Engineer: The target is an anti-sigma factor antagonist: MDLSLSTRNVSGAGGDRTVVEVGGEIDVYTAPKLREQLVELVNDGSYHLVVDMEGVDFLDSTGLGVLVGGLKRVRAHEGSLRLVCNQERILKIFRITGLTKVFPIHQSVDEAVNAVD

The starting binder is a nanobody: EVQLVESGGGLVQPGGSLRLSCAASGRTSSIYVMAWYRQAPGKGRELVAGIFRGGSTNYADSVKGRFTISRDNAKNTLYLQMNSLRPEDTAVYYCAADSLEFTSILLYQEEVYEYWGQGTLVTVSS

Co-folded model of the target and the binder:
Amino acid sequence: MDLSLSTRNVSGAGGDRTVVEVGGEIDVYTAPKLREQLVELVNDGSYHLVVDMEGVDFLDSTGLGVLVGGLKRVRAHEGSLRLVCNQERILKIFRITGLTKVFPIHQSVDEAVNAVD
Amino acid sequence: EVQLVESGGGLVQPGGSLRLSCAASGRTSSIYVMAWYRQAPGKGRELVAGIFRGGSTNYADSVKGRFTISRDNAKNTLYLQMNSLRPEDTAVYYCAADSLEFTSILLYQEEVYEYWGQGTLVTVSS
């Protein structure tokens, strides 16, 4: 049960964004680390986030809750949270929970940082 | 913005009944889901029951058959009828609500609810 997190700032067509690269398993044991990272970024003034899930092997309802919480935190500051996911088994989780209507989900980080609203 | 205010808590003997109420005010037309959570001393919050805009309900196994969630849309009020109360039902009970359209599996994730009440204490004790 490993979770890796790293962040980088990226400039794109829609402005500056912070990309949170996530690898491994997001579950009840590891989701608190992701929550802490998202909270820290918002507290430091990063309100436009991209959560890159290309390296995520497992996602449960606890992890989904953390992602929703992060979205709500950035929206309180007029921000945004976009997801990057290209794995069908993870995408299916977003579909069965109804969250594809909630999150913008992109196929690549390049697509996510260059999307404009 | 939505505000939630719970009422109806108190001291009751095992086997007794209580009815909790949660009055919602503000932009209540945006609410998609409402739920009751509870927190026993020294424990985390846990789902008790949830109700969606369309009327479908979901219950934690520990309360199924004993508790009934309902809502009165005209009064913007959520209810929890609690029967056959047991000492393990002792907790602070919270009303929660959210505007996101999600499925029942996420009812159990407290982080998804934007609005919370202050809580009302239920004590089941002889």

How does it sit, numbering each chain sequentially rather than by an antibody scheme?

Analyst: All structures and outcomes here are computed predictions, not measurements. The nanobody engages through CDR3. Its D98, E101 and E111 form salt bridges with the target's K72, K101 and R35/R73, respectively. Binder L100, L106 and V112 cover hydrophobic target residues, including L64, V68 and V102. Binder T103 hydrogen-bonds to target T97, while I105 and Q109 meet target S61.

Engineer: What does S to Y at binder position 99 do?

Analyst: It is predicted to be beneficial. Serine has no steady target contact, whereas tyrosine rests against target K72, plausibly covering the lysine's hydrocarbon stem. This design becomes the reference, on which substitutions are made and judged.

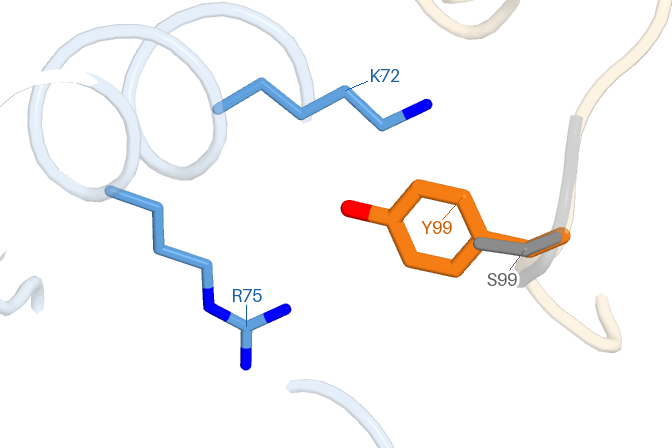
S to Y at position 99, with the old side chain gray, the new one orange, and target K72 and R75 blue. Each close-up shows one of several predicted models, with close polar atoms joined by dashes; the discussion ignores those that don't recur across predictions.

Engineer: And I to L at position 105 with Q to T at position 109?

Analyst: Predicted affinity is higher, and both carry forward. Residue 105 moves from target S61 to I96 and T97, while residue 109 gives up its hydrogen bond to S61 and only grazes the surface. Binder L106 gains contact with target T97, and binder E114 with target K72, though E111 loses its bridge to target R73. Neither substitution can be credited alone.

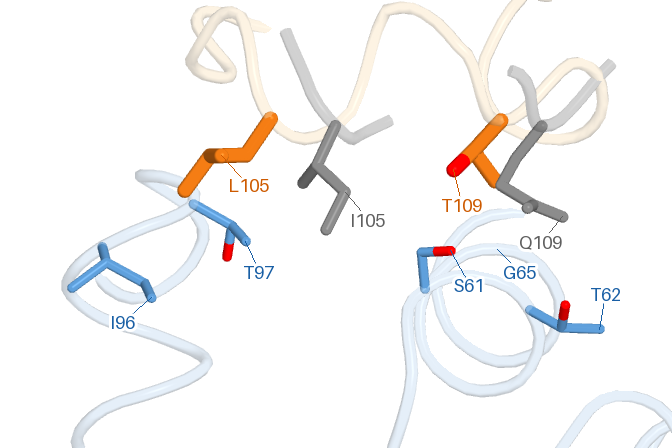
I to L at position 105 and Q to T at position 109, with target S61, T62, G65, I96 and T97.

Engineer: What about E to D at position 114?

Analyst: The predicted effect is strongly negative. Glutamate lies against target K72, but with aspartate the binder cannot be placed reliably. The charge is the same, so side-chain geometry may matter.

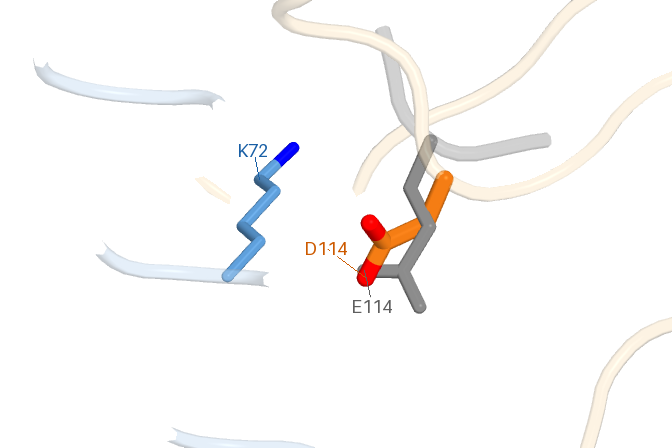
E to D at position 114, with target K72.

Engineer: T to S at position 109?

Analyst: That design is far inferior by the score. Both residues merely brush target S61 and G65, and binder E111 even regains its bridge to target R73. The contacts do not explain the drop.

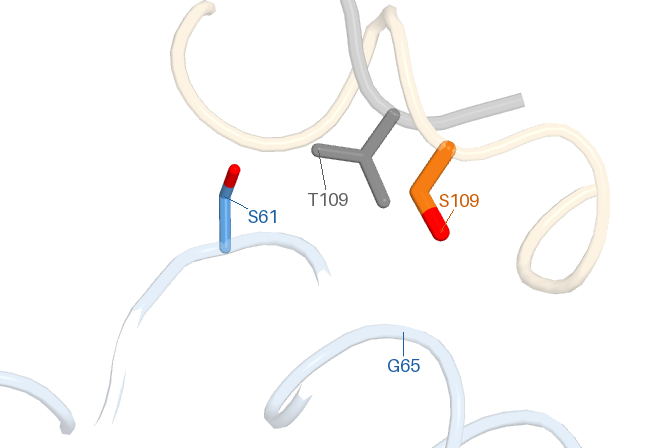
T to S at position 109, with target S61 and G65.

Engineer: How does T to D at position 109 fare?

Analyst: It is predicted to diminish binding sharply. Threonine's light contact gives way to an uncertain binding arrangement. A charge may be costly so close to target S61 and G65.

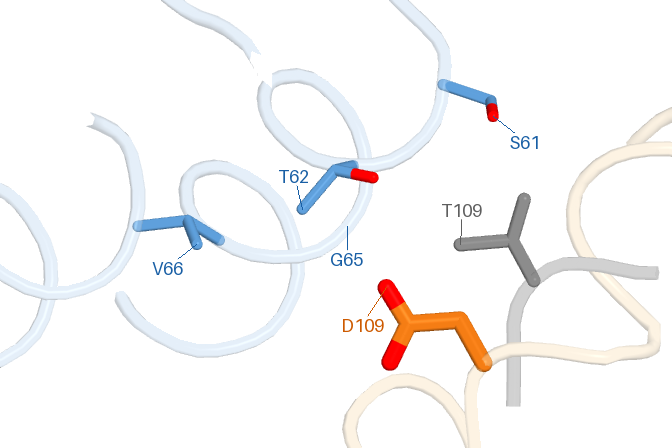
T to D at position 109, with target S61, T62, G65 and V66.

Engineer: F to M at position 102?

Analyst: Predicted affinity is much lower. Phenylalanine only skims target T97 and L99, yet methionine leaves no dependable complex. The ring may support the loop's shape.

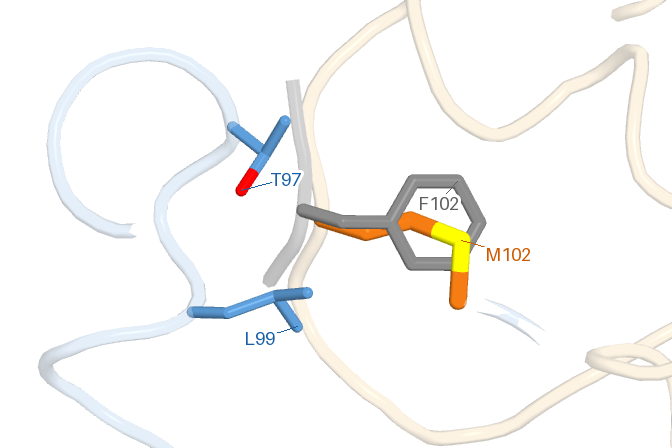
F to M at position 102, with target T97 and L99.

Engineer: What happens with Y to R at position 99?

Analyst: It is predicted to be highly deleterious. Tyrosine leans on target K72, while the arginine design has no settled placement, perhaps because two positive charges would meet.

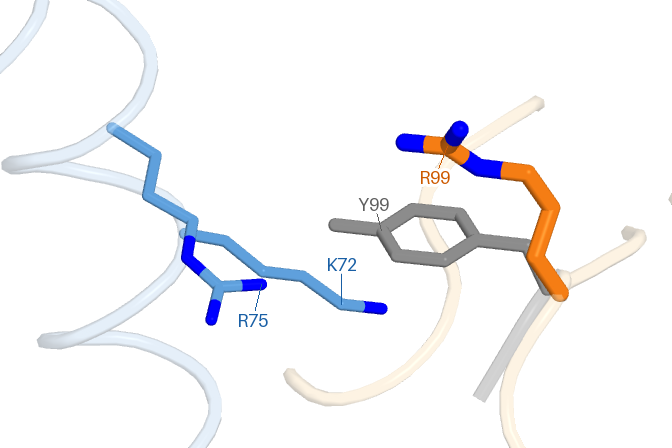
Y to R at position 99, with target K72 and R75.

Engineer: E to Q at position 111?

Analyst: This is inferior to the reference by the score. Glutamine keeps contact with target G65 but loses V66 and the salt bridge to R35. The side chains are similar in size, which suggests the negative charge is useful.

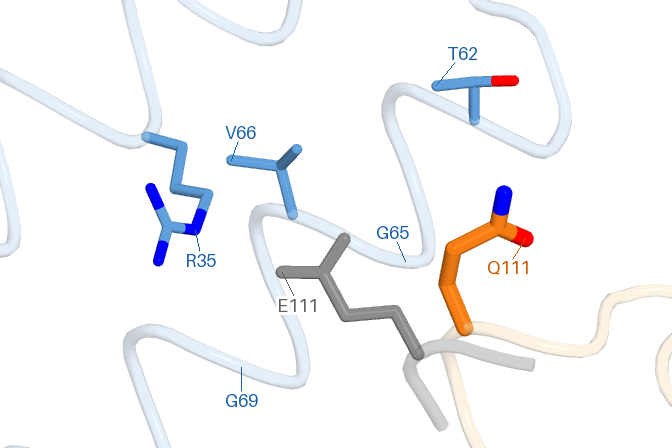
E to Q at position 111, with target R35, T62, G65, V66 and G69.

Engineer: And T to H at position 109?

Analyst: Predicted affinity falls steeply. Histidine engages more than threonine, hydrogen-bonding to target S61 and touching T62. However, binder Y99 loses target K72, and binder T103 and L105 lose target I96. The local gain seems to displace other parts of the loop.

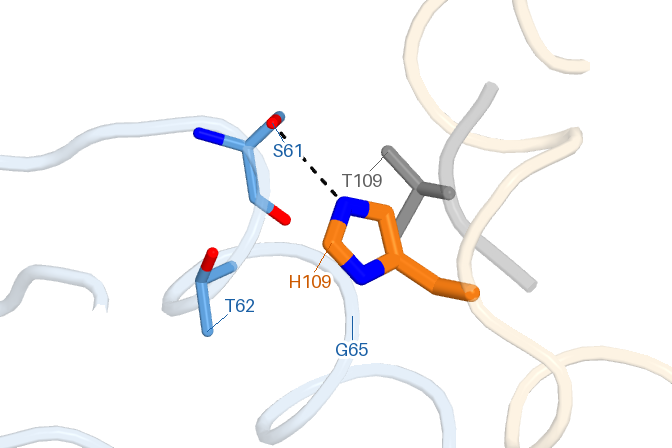
T to H at position 109, with target S61, T62 and G65.

Engineer: What about E to S at position 114?

Analyst: It is predicted to boost binding, and this design becomes the reference. Glutamate simply rests against target K72, whereas serine hydrogen-bonds to it. A well-placed hydroxyl apparently serves better here than either acidic side chain.

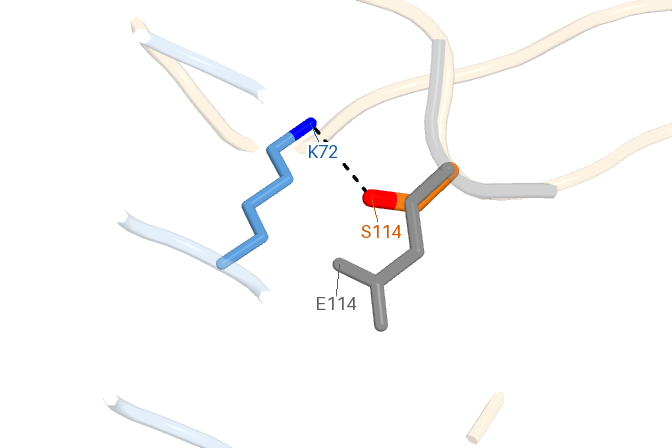
E to S at position 114, with target K72.

Engineer: V to T at position 112?

Analyst: The predicted effect is large and negative. Valine sits against target V68, and its backbone hydrogen-bonds to target K72. With threonine, the placement is unreliable. The shapes are similar, so a hydroxyl at a hydrophobic contact is a likely cause.

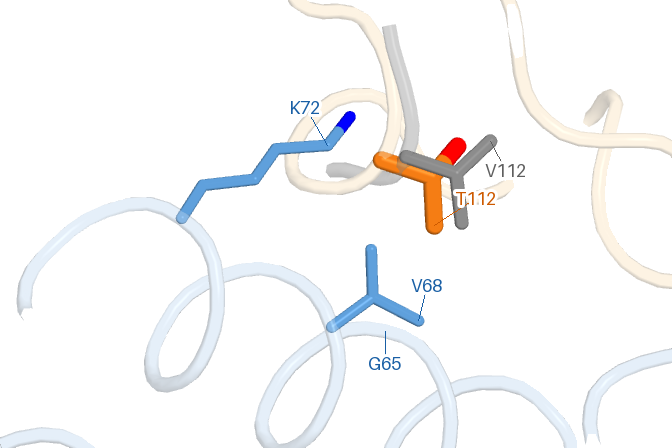
V to T at position 112, with target G65, V68 and K72.

Engineer: How about L to Y at both positions 100 and 105?

Analyst: The pair is predicted to be strongly deleterious. L100 covers target K72 and V102, and L105 covers target I96 and T97, but the tyrosines yield no convincing complex. Either ring, or both, may be too bulky.

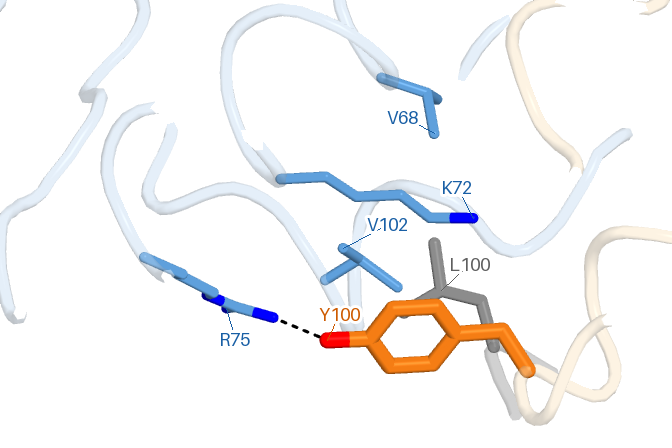
L to Y at position 100, with target V68, K72, R75 and V102.

Engineer: S to Y at position 29, together with S to E at position 114?

Analyst: Predicted affinity is far lower. Residue 29, in CDR1, makes no lasting target contact in either form. Residue 114 trades its hydrogen bond to target K72 for simple packing. That reversal probably contributes, but an indirect effect of the tyrosine cannot be excluded.

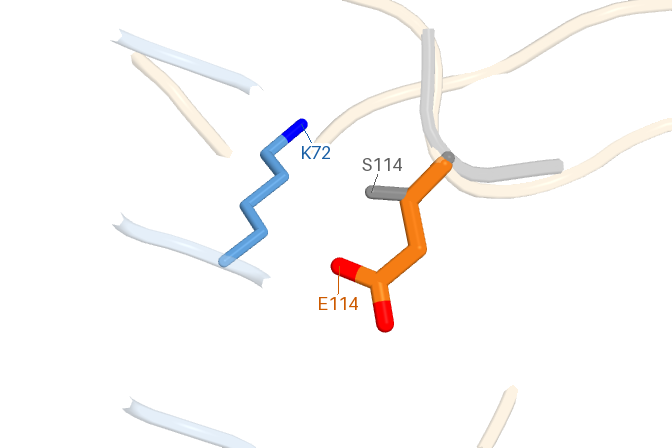
S to E at position 114, with target K72.

Engineer: Y to D at position 113?

Analyst: It is predicted to diminish binding greatly. Tyrosine hardly reaches target K72, yet aspartate leaves the binder's position unresolved. This ring may help organize CDR3.

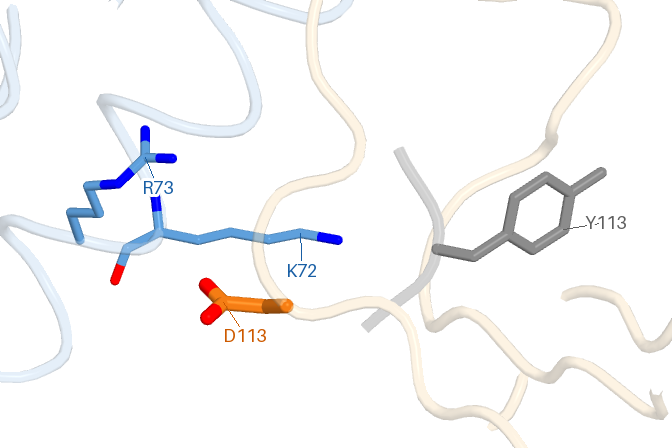
Y to D at position 113, laid onto the reference pose, with target K72 and R73.

Engineer: What of L to D at position 100 with T to R at position 109?

Analyst: The design is markedly inferior by the score, and no trustworthy arrangement emerges. Aspartate replaces a leucine that covers target K72 and V102, and arginine adds bulk and charge where threonine grazes target S61 and G65. Either could be responsible.

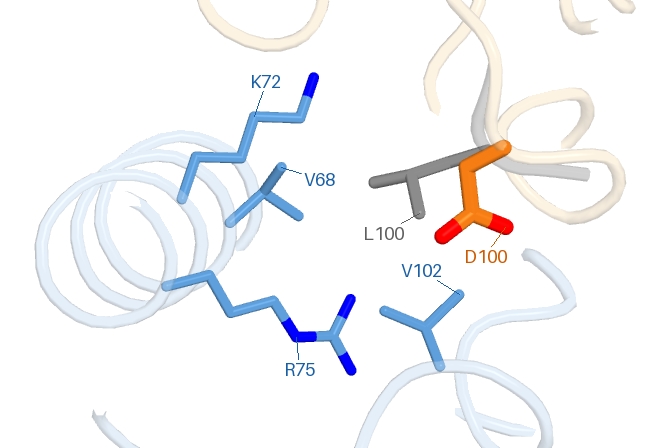
L to D at position 100, laid onto the reference pose, with target V68, K72, R75 and V102.

Engineer: F to N at position 102?

Analyst: The predicted effect is severely negative. Phenylalanine's faint contact with target T97 and L99 again gives way to an uncertain complex. Since both methionine and polar asparagine fare poorly, the ring itself may matter.

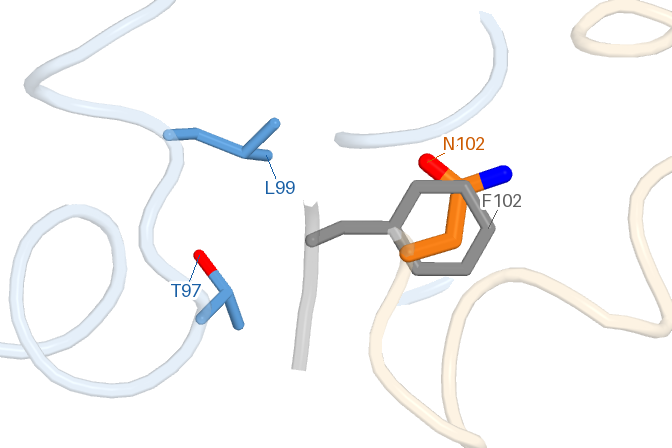
F to N at position 102, with target T97 and L99.

Engineer: Which design leads overall?

Analyst: The one carrying Y99, L105, T109 and S114, which has a confidently predicted interface and is far superior to the start by the score: EVQLVESGGGLVQPGGSLRLSCAASGRTSSIYVMAWYRQAPGKGRELVAGIFRGGSTNYADSVKGRFTISRDNAKNTLYLQMNSLRPEDTAVYYCAADYLEFTSLLLYTEEVYSYWGQGTLVTVSS

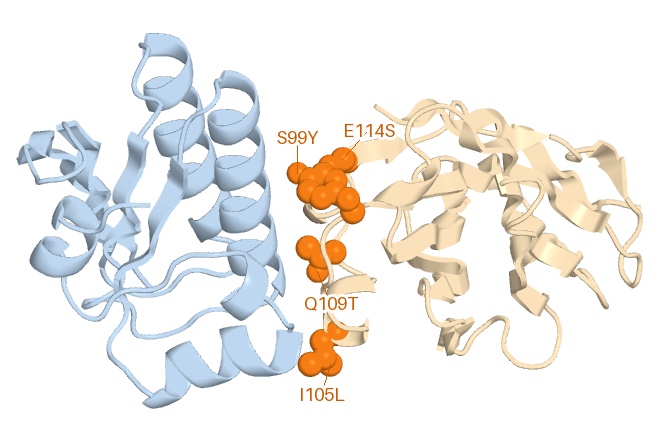
The whole final complex, with the target pale blue, the binder pale orange and side chains that differ from the start as orange spheres.

Engineer: What does this target want from a binder?

Analyst: The predictions favor surrounding target K72 with an acid at binder position 98, an aromatic ring at 99, leucine at 100, a backbone hydrogen bond from 112 and a small hydroxyl at 114. They favor aliphatic side chains at 100, 105, 106 and 112 against target V102, I96, L64 and V68, respectively. Binder T103 supplies hydrogen bonds to the backbone of target I96 and T97, and E111 pairs with target R35.

They also favor keeping the binder's F102, T109 and Y113, however little these touch. They argue against a positive charge at 99, an acid at 114, a polar side chain at 112, neutralizing 111, and gaining contacts at 109 at the expense of the rest of the loop.